Mutating a nanobody against a bacterial ester cyclase

Target, a bacterial ester cyclase: MNAKDLVATYIEEVWNCGNLAALSDLTAPGFTYHLGGQPPRDLAGMEQFLAGTREAFPDWRVTVESIVGNESLVAVRWSGEVTHLGLFHGAPATGKKVSVSGINLYRIEGGKVAQEWEQMDSLGMLGQLGILPT

Starting nanobody, numbered sequentially along the chain: QVQLVESGGGSVQAGGSLRLSCAASGSIRGFSTMGWYRQAPGKQRELVAAINPQGETSYADFVKGRFTISRDNAKNTVYLQMNSLKPEDTAVYYCKASQVNPGNIWDVTDYWGQGTQVTVSS

Co-folded model of the target and the binder:
């Protein structure tokens, strides 16, 4: 499986399906996940993050809009529409449909995802939910 | 240090009304979501109503139009107007306010009041 196919599979199984066995199988030892300026998460932290995301947005699913890279580094532009159906950032479920988008960068090592960096439109997401303070 | 102080609880007859208030004090930036929860003896705390900074509201199904949440952002205060009260509404009512960290918008701190008793008799 080439690097782009690996990353496409990772997004589908891990992000879109919440498949924790796939998360373990597709990531390298010492895997780290980086969301914006937050402290990095190790594999256990990523599992917690995915669980929280799916609790708040049970229909979480993103579309790969663009994918580019080589055998060691892959970038993905993604988008999705998700529904706010659980507790998120102090807000009870609102039922709102929210547009999400971002770009992730993946470092590939030994046919596995070694690092994932995510930059998403956080202000857009939180603004659509109405939870940014005025 | 942020403190939330509820007021306006008490005892009323079924069909009566009460207005709860919750004022925030201390050194505070504006709140994100503010709301009211309740807990009856032997039950879990449950959402009653929430209101976001844009004034959009969310209500539990049991409210059925009887309660109205509102907020005054300038005073960091949230209100719950409770009409057509039923004995089933008897509970301790808690104010909740959430604050988004401006340095990390994914970091949220929740504040809770001490609670105010509402008792509705037949």
């Amino acid at each position: 499986m080439n690097a782009k196919d690996l990353v496409a599979t990772y997004i589908e199984e891990v992000w879109n399906c919440g498949n924790l066995a796939a998360l373990s199988d597709l990531t390298a030892p010492g895997f780290t996940y980086h969301l914006g300026g937050q402290p990095p998460r190790d594999l256990a932290g990523m599992e917690q993050f995915l669980a929280g995301t799916r609790e708040a947005f049970p229909d979480w699913r993103v579309t790969v809009e663009s994918i580019v890279g080589n055998e060691s580094l892959v970038a993905v532009r993604w988008s999705g529409e998700v529904t706010h159906l659980g507790l998120f950032h102090g807000a009870p479920a609102t039922g709102k449909k929210v547009s999400v988008s971002g770009i992730n960068l993946y470092r590939i090592e030994g046919g596995k995802v070694a690092q994932e960096w995510e930059q998403m439109d956080s202000l857009g997401m939180l603004g659509q939910l109405g939870i940014l303070p005025t | 240090q942020v403190q939330l102080v509820e007021s306006g609880g008490g005892s009323v007859q079924a069909g009566g009304s009460l207005r709860l208030s919750c004022a925030a004090s201390g050194s505070i930036r504006g709140f994100s979501t503010m709301g009211w929860y309740r807990q009856a003896p032997g039950k879990q705390r449950e959402l009653v109503a929430a209101i976001n900074p844009q004034g959009e509201t969310s209500y539990a199904d049991f409210v059925k139009g009887r309660f109205t949440i509102s907020r005054d952002n300038a005073k960091n205060t949230v209100y719950l107007q409770m009409n057509s009260l039923k004995p089933e509404d008897t509970a301790v009512y808690y104010c909740k306010a959430s604050q988004v960290n401006p340095g990390n918008i994914w970091d949220v701190t929740d504040y809770w009041g001490q609670g105010t008793q509402v008792t509705v008799s037949s």

All structures and outcomes here were computed, and none was tested experimentally.

The F31I variant was built from the starting design and was predicted to be by far the stronger binder. Both side chains at this CDR1 position only grazed target P133, so contacts did not explain the gain. Isoleucine may have supported the loop's shape better. F31I was kept, giving the working design.

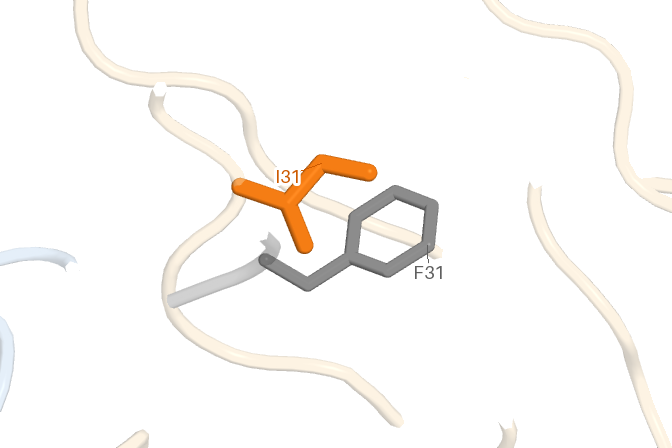
F31I, with the old side chain gray and the new one orange; target residues are blue in close-ups, but none is near enough to appear here. Throughout, dashed lines are the polar contacts of just the one model drawn; the description keeps to bonds found in a majority of the models.

For variant G30Q, predicted affinity was similar to that of the working design. Glutamine in CDR1 packed against target P133, which glycine had hardly reached. Meanwhile, binder I105 traded target S122 for L132, and binder W106 lost packing on target L35 and H89. Gains and losses may have cancelled, and G30 stayed.

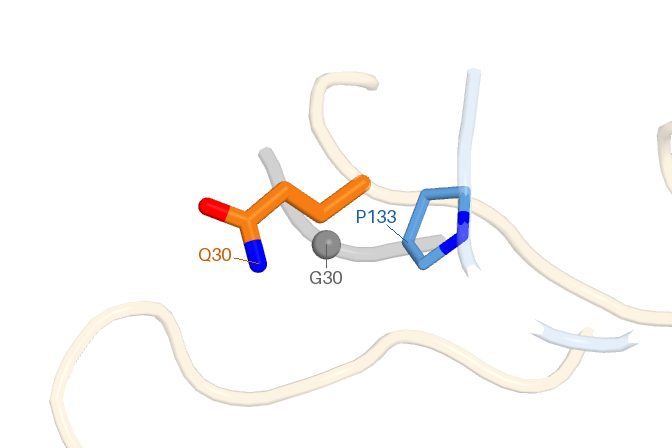
G30Q beside target P133.

The binder with S98H was predicted to be far weaker than the working design. Serine in CDR3 had only brushed target H89 and G90, whereas histidine packed on both and hydrogen-bonded to the H89 backbone. Binder P53 gained target T134, but binder T33 lost target A91. The ring may have crowded this target loop despite its extra contacts. It was dropped.

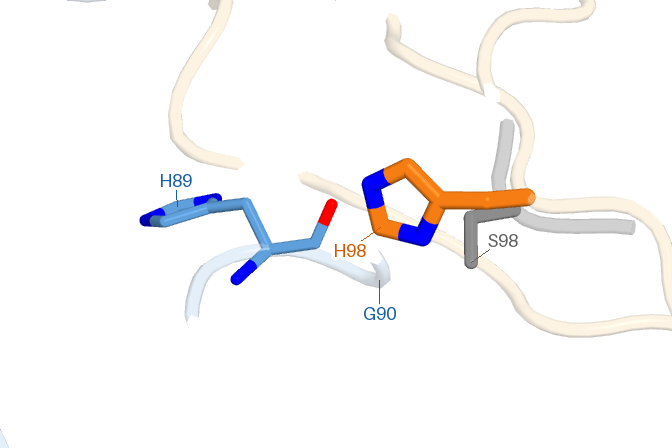
S98H with target H89 and G90.

With S98D, predicted binding moved downward. Aspartate packed on target G90, but binder T33 lost both G90 and A91. Since both replacements disturbed T33, this site probably needed a small, neutral side chain, and serine remained.

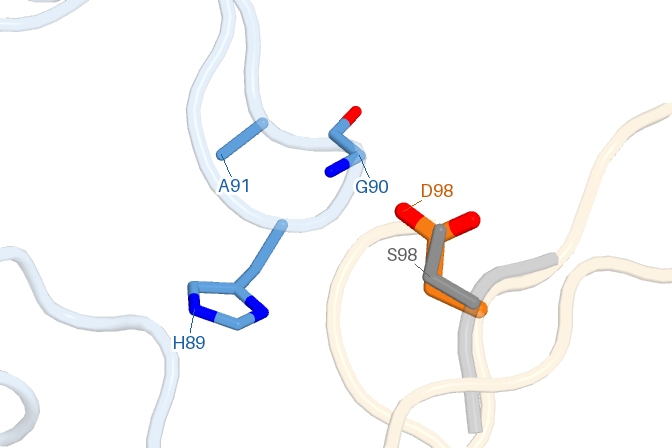
S98D with target H89, G90 and A91.

The W106F variant was built from the working design and was the weaker predicted binder. In CDR3, tryptophan lay among target L35, Q38, F88, H89, M120, S122 and M125, and hydrogen-bonded to S122. Phenylalanine kept most of this packing but lost Q38 and the bond. The largely hydrophobic pocket apparently favored the bigger ring and its NH donor, so tryptophan was retained.

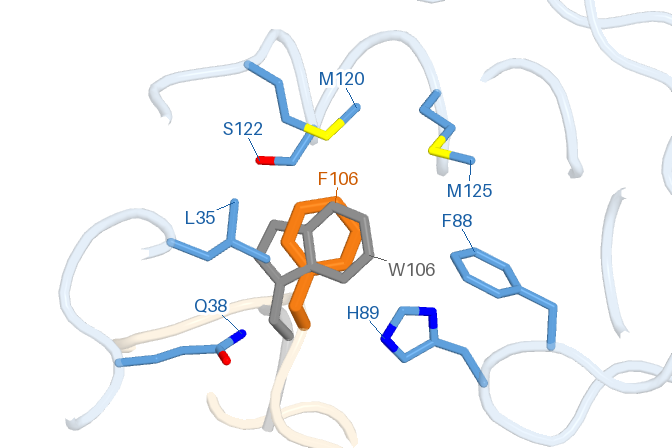
W106F among target L35, Q38, F88, H89, M120, S122 and M125.

For variant T33V, computed affinity matched the working design. Valine, similar in shape to threonine, preserved the CDR1 packing on target G90 and A91 and added I131. The hydroxyl therefore seemed dispensable, but the swap was not adopted.

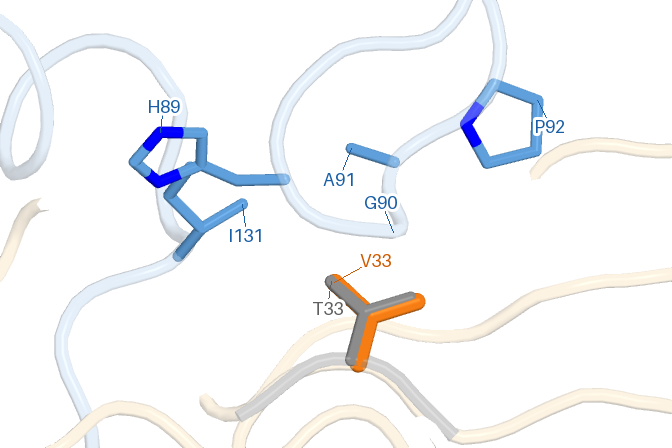
T33V near target G90, A91 and I131.

The binder with I31S was expected to be far weaker than the working design. Serine sat closer against target P133 than isoleucine had, yet binder T33 lost target G90 and A91. This suggested that position 31 mattered by organizing CDR1, with a side chain that was neither small and polar nor aromatic. Isoleucine stayed.

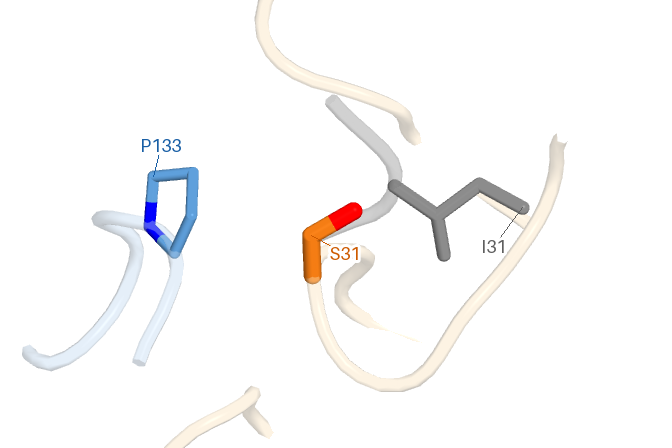
I31S beside target P133.

With S32A+P53N, predicted binding fell steeply. Alanine in CDR1 packed on target I131 but could not make serine's hydrogen bond to its backbone. In CDR2, asparagine exchanged proline's packing on I131 for backbone bonds with target G130 and L132, while binder N52 lost its bond to G130. The lost hydroxyl, the lost proline rigidity or both could have been responsible. Neither mutation was kept.

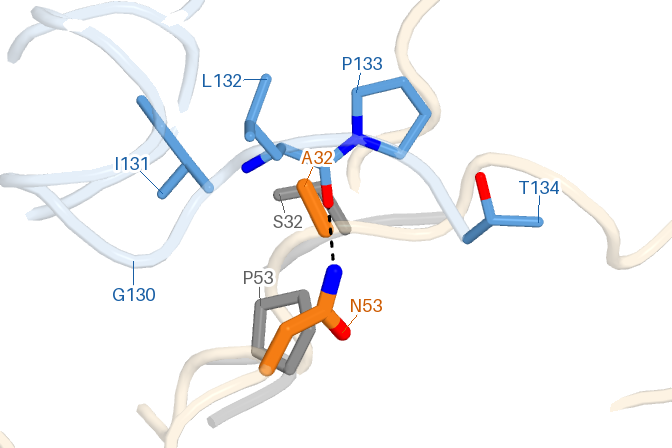
S32A+P53N along target residues G130 to T134.

The V100I variant, built from the working design, was predicted to be the stronger binder. Both CDR3 residues packed on target P133, and binder W106 gained a backbone hydrogen bond to target Q38. The extra carbon may have filled nonpolar space and settled the loop. V100I joined the working design.

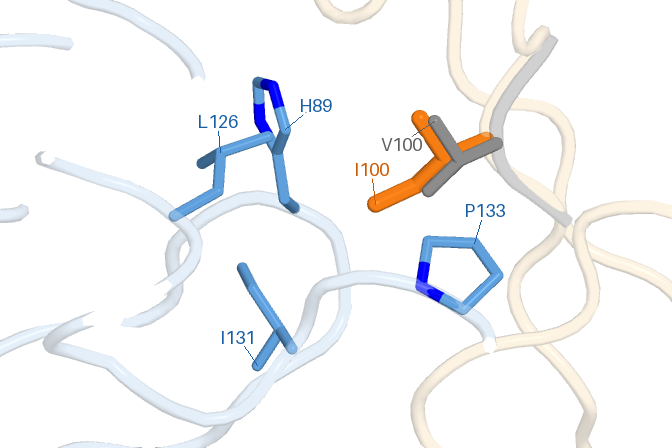
V100I near target H89, L126, I131 and P133.

For variant T33F+S58N, predicted affinity was lower than that of the working design. Phenylalanine kept target A91, gave up G90 and reached P92 and I131. In CDR2, asparagine bonded to the backbone of target A93, which serine had scarcely touched. Nearby contacts shifted, with binder N52, P53 and Q54 losing contacts to target L129, I131 and G130, respectively, although others formed. The ring may have displaced CDR2, but the two effects could not be separated. Both mutations were discarded.

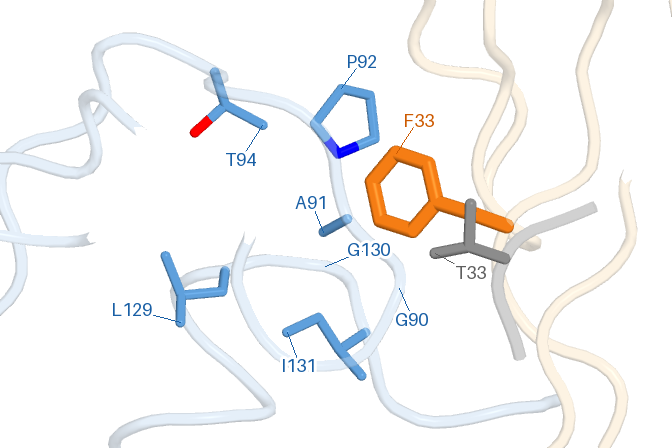
T33F near target G90, A91, P92 and I131.

The binder with Q54Y+N104T was modelled as weaker than the working design. Tyrosine kept glutamine's packing on target G130, added T134 and bonded to the L132 backbone. Position 104 in CDR3 was marginal with either residue. However, binder N52 and W106 lost hydrogen bonds to target L129 and Q38, and binder P53 lost target I131. Either mutation might have unsettled the loops, and the pair was dropped.

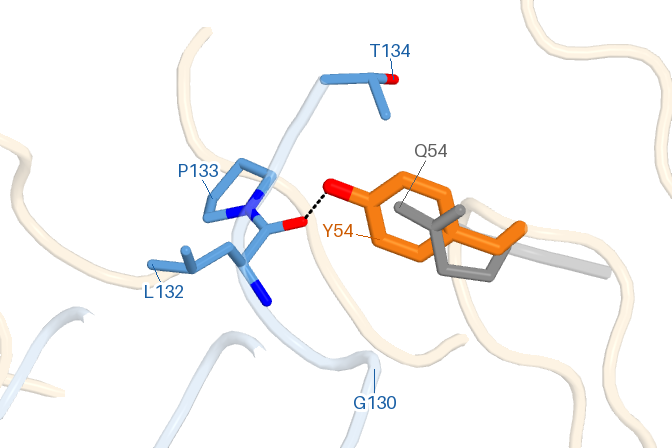
Q54Y with target G130, L132, P133 and T134.

With T33I+S98D, predicted binding went sharply downward. Isoleucine packed on target A91 and I131 but lost G90, while aspartate, like serine, only skimmed target H89 and G90. Binder N52 lost hydrogen bonds to target L129 and G130, and binder I105 lost its backbone bond to H89. S98D had already been unfavorable alone, and the larger residue at 33 may have added to the cost. Neither was carried forward.

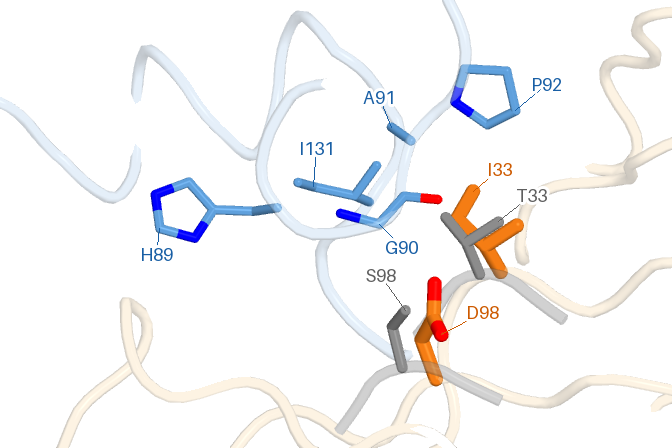
T33I+S98D near target H89, G90, A91 and I131.

The P53V+I105K variant was built from the working design and was predicted to be by far the weaker binder. Proline had packed on target I131 and L132, and isoleucine on the helix bearing target S122, L123 and L126. The variant could not be placed reliably, so its contacts were unknown. A charge against leucines and a looser CDR2 were both plausible causes. The pair was rejected.

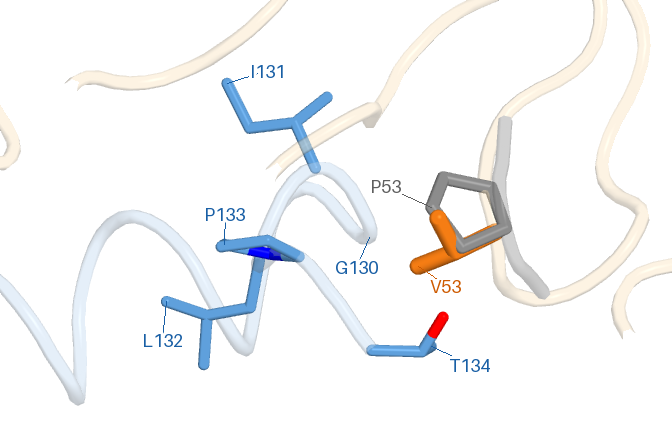
P53V near target residues G130 to T134.

For variant Q54D+I105L, predicted affinity was higher than that of the working design. Aspartate retained the packing on target G130 and added a backbone bond to it, plus a salt bridge with target K96. Leucine preserved isoleucine's helix contacts and backbone bond to target H89. Binder N52 exchanged target L129 and G130 for I131, binder N104 bonded to the backbone of target G37, and binder W106 reached target F49. Charge pairing and a better-seated CDR3 could each have helped. Both mutations entered the working design.

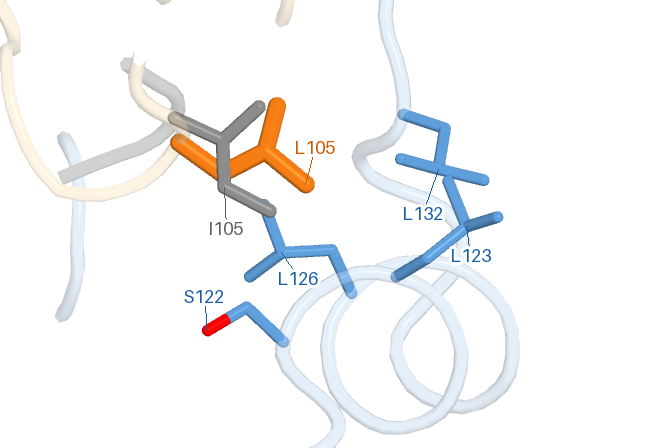
I105L against target S122, L123, L126 and L132.

The binder with S32D was predicted to be far weaker than the working design, and no dependable complex emerged. Serine had hydrogen-bonded to the backbone of target I131. Aspartate is charged and lacks a hydroxyl donor, which probably made it unsuitable there. Serine was retained.

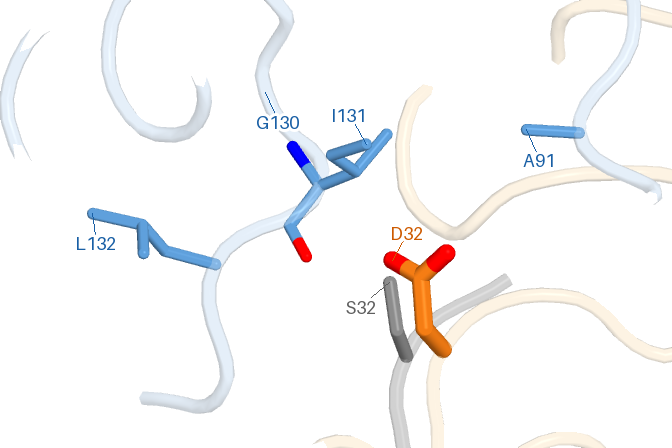
S32D near target A91, G130, I131 and L132.

With I31V, predicted binding held level. Isoleucine had grazed target P133 and T134, and valine grazed only P133. Both are hydrophobic and beta-branched, unlike phenylalanine and serine, which fitted the idea that this shape supported CDR1. The working design kept isoleucine.

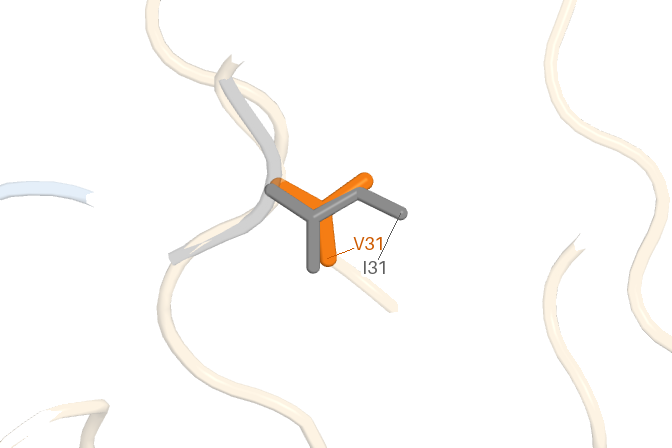
I31V, with no target residue near enough to be drawn.

The E56D variant, built from the working design, was predicted to be neither stronger nor weaker. Both acids in CDR2 formed a salt bridge with target K96, whose flexible side chain could presumably accommodate either length. Glutamate stayed.

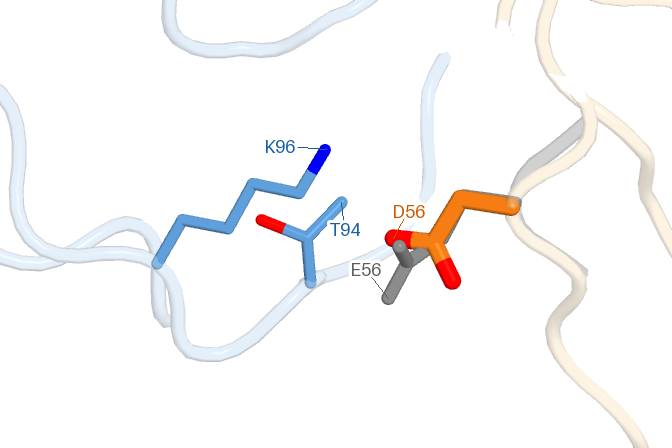
E56D with target T94 and K96.

For variant D54F+E56D, predicted affinity was far lower than that of the working design. Position 56 still paired with target K96. Phenylalanine packed on target G130 and T134 but forfeited the K96 salt bridge and the G130 backbone bond. Binder N52 shifted from target I131 to G130, and binder P53 lost target I131 and L132. Because E56D alone had been neutral, D54F was the likely cause. Neither was kept.

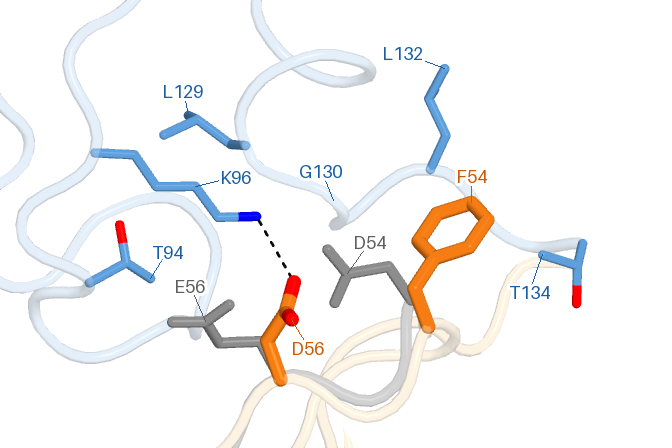
D54F+E56D near target K96, G130, L132 and T134.

The best design carried F31I+Q54D+V100I+I105L. It had a confidently modelled interface and was predicted to bind far better than the start.

Its sequence was: QVQLVESGGGSVQAGGSLRLSCAASGSIRGISTMGWYRQAPGKQRELVAAINPDGETSYADFVKGRFTISRDNAKNTVYLQMNSLKPEDTAVYYCKASQINPGNLWDVTDYWGQGTQVTVSS

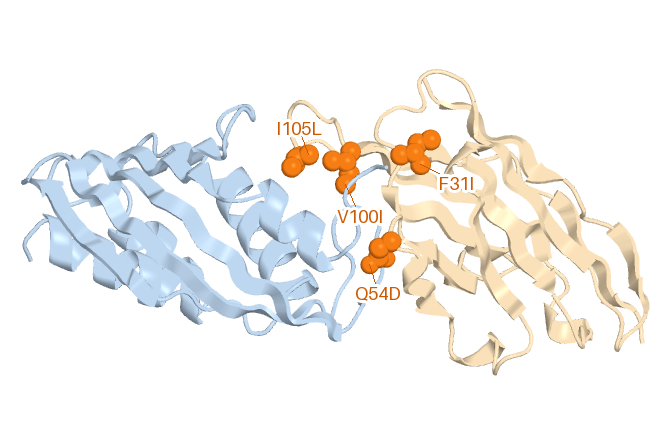
The final complex, with the target pale blue, the binder pale orange and the mutated side chains as orange spheres.

The predictions favored a hydrophobic CDR3 anchor. Binder W106 filled the pocket around target L35, F88, M120 and M125 while hydrogen-bonding to S122. Binder L105 lay against target L123 and L126, and binder I100 against target H89, L126 and P133. In CDR2, they favored P53 on target I131 and L132, and acids at 54 and 56 facing target K96, though the evidence for 53 and 54 came from paired mutations. In CDR1, they favored isoleucine or valine at 31, serine at 32 for the backbone of target I131, and threonine or valine at 33 against target G90 and A91.

The predictions argued against a smaller ring at binder position 106, histidine or aspartate at 98, aspartate at 32, and phenylalanine or serine at 31. Less certainly, they disfavored bulk at 33, aromatics at 54 and lysine at 105. New contacts often accompanied weaker predicted binding when neighboring residues lost theirs.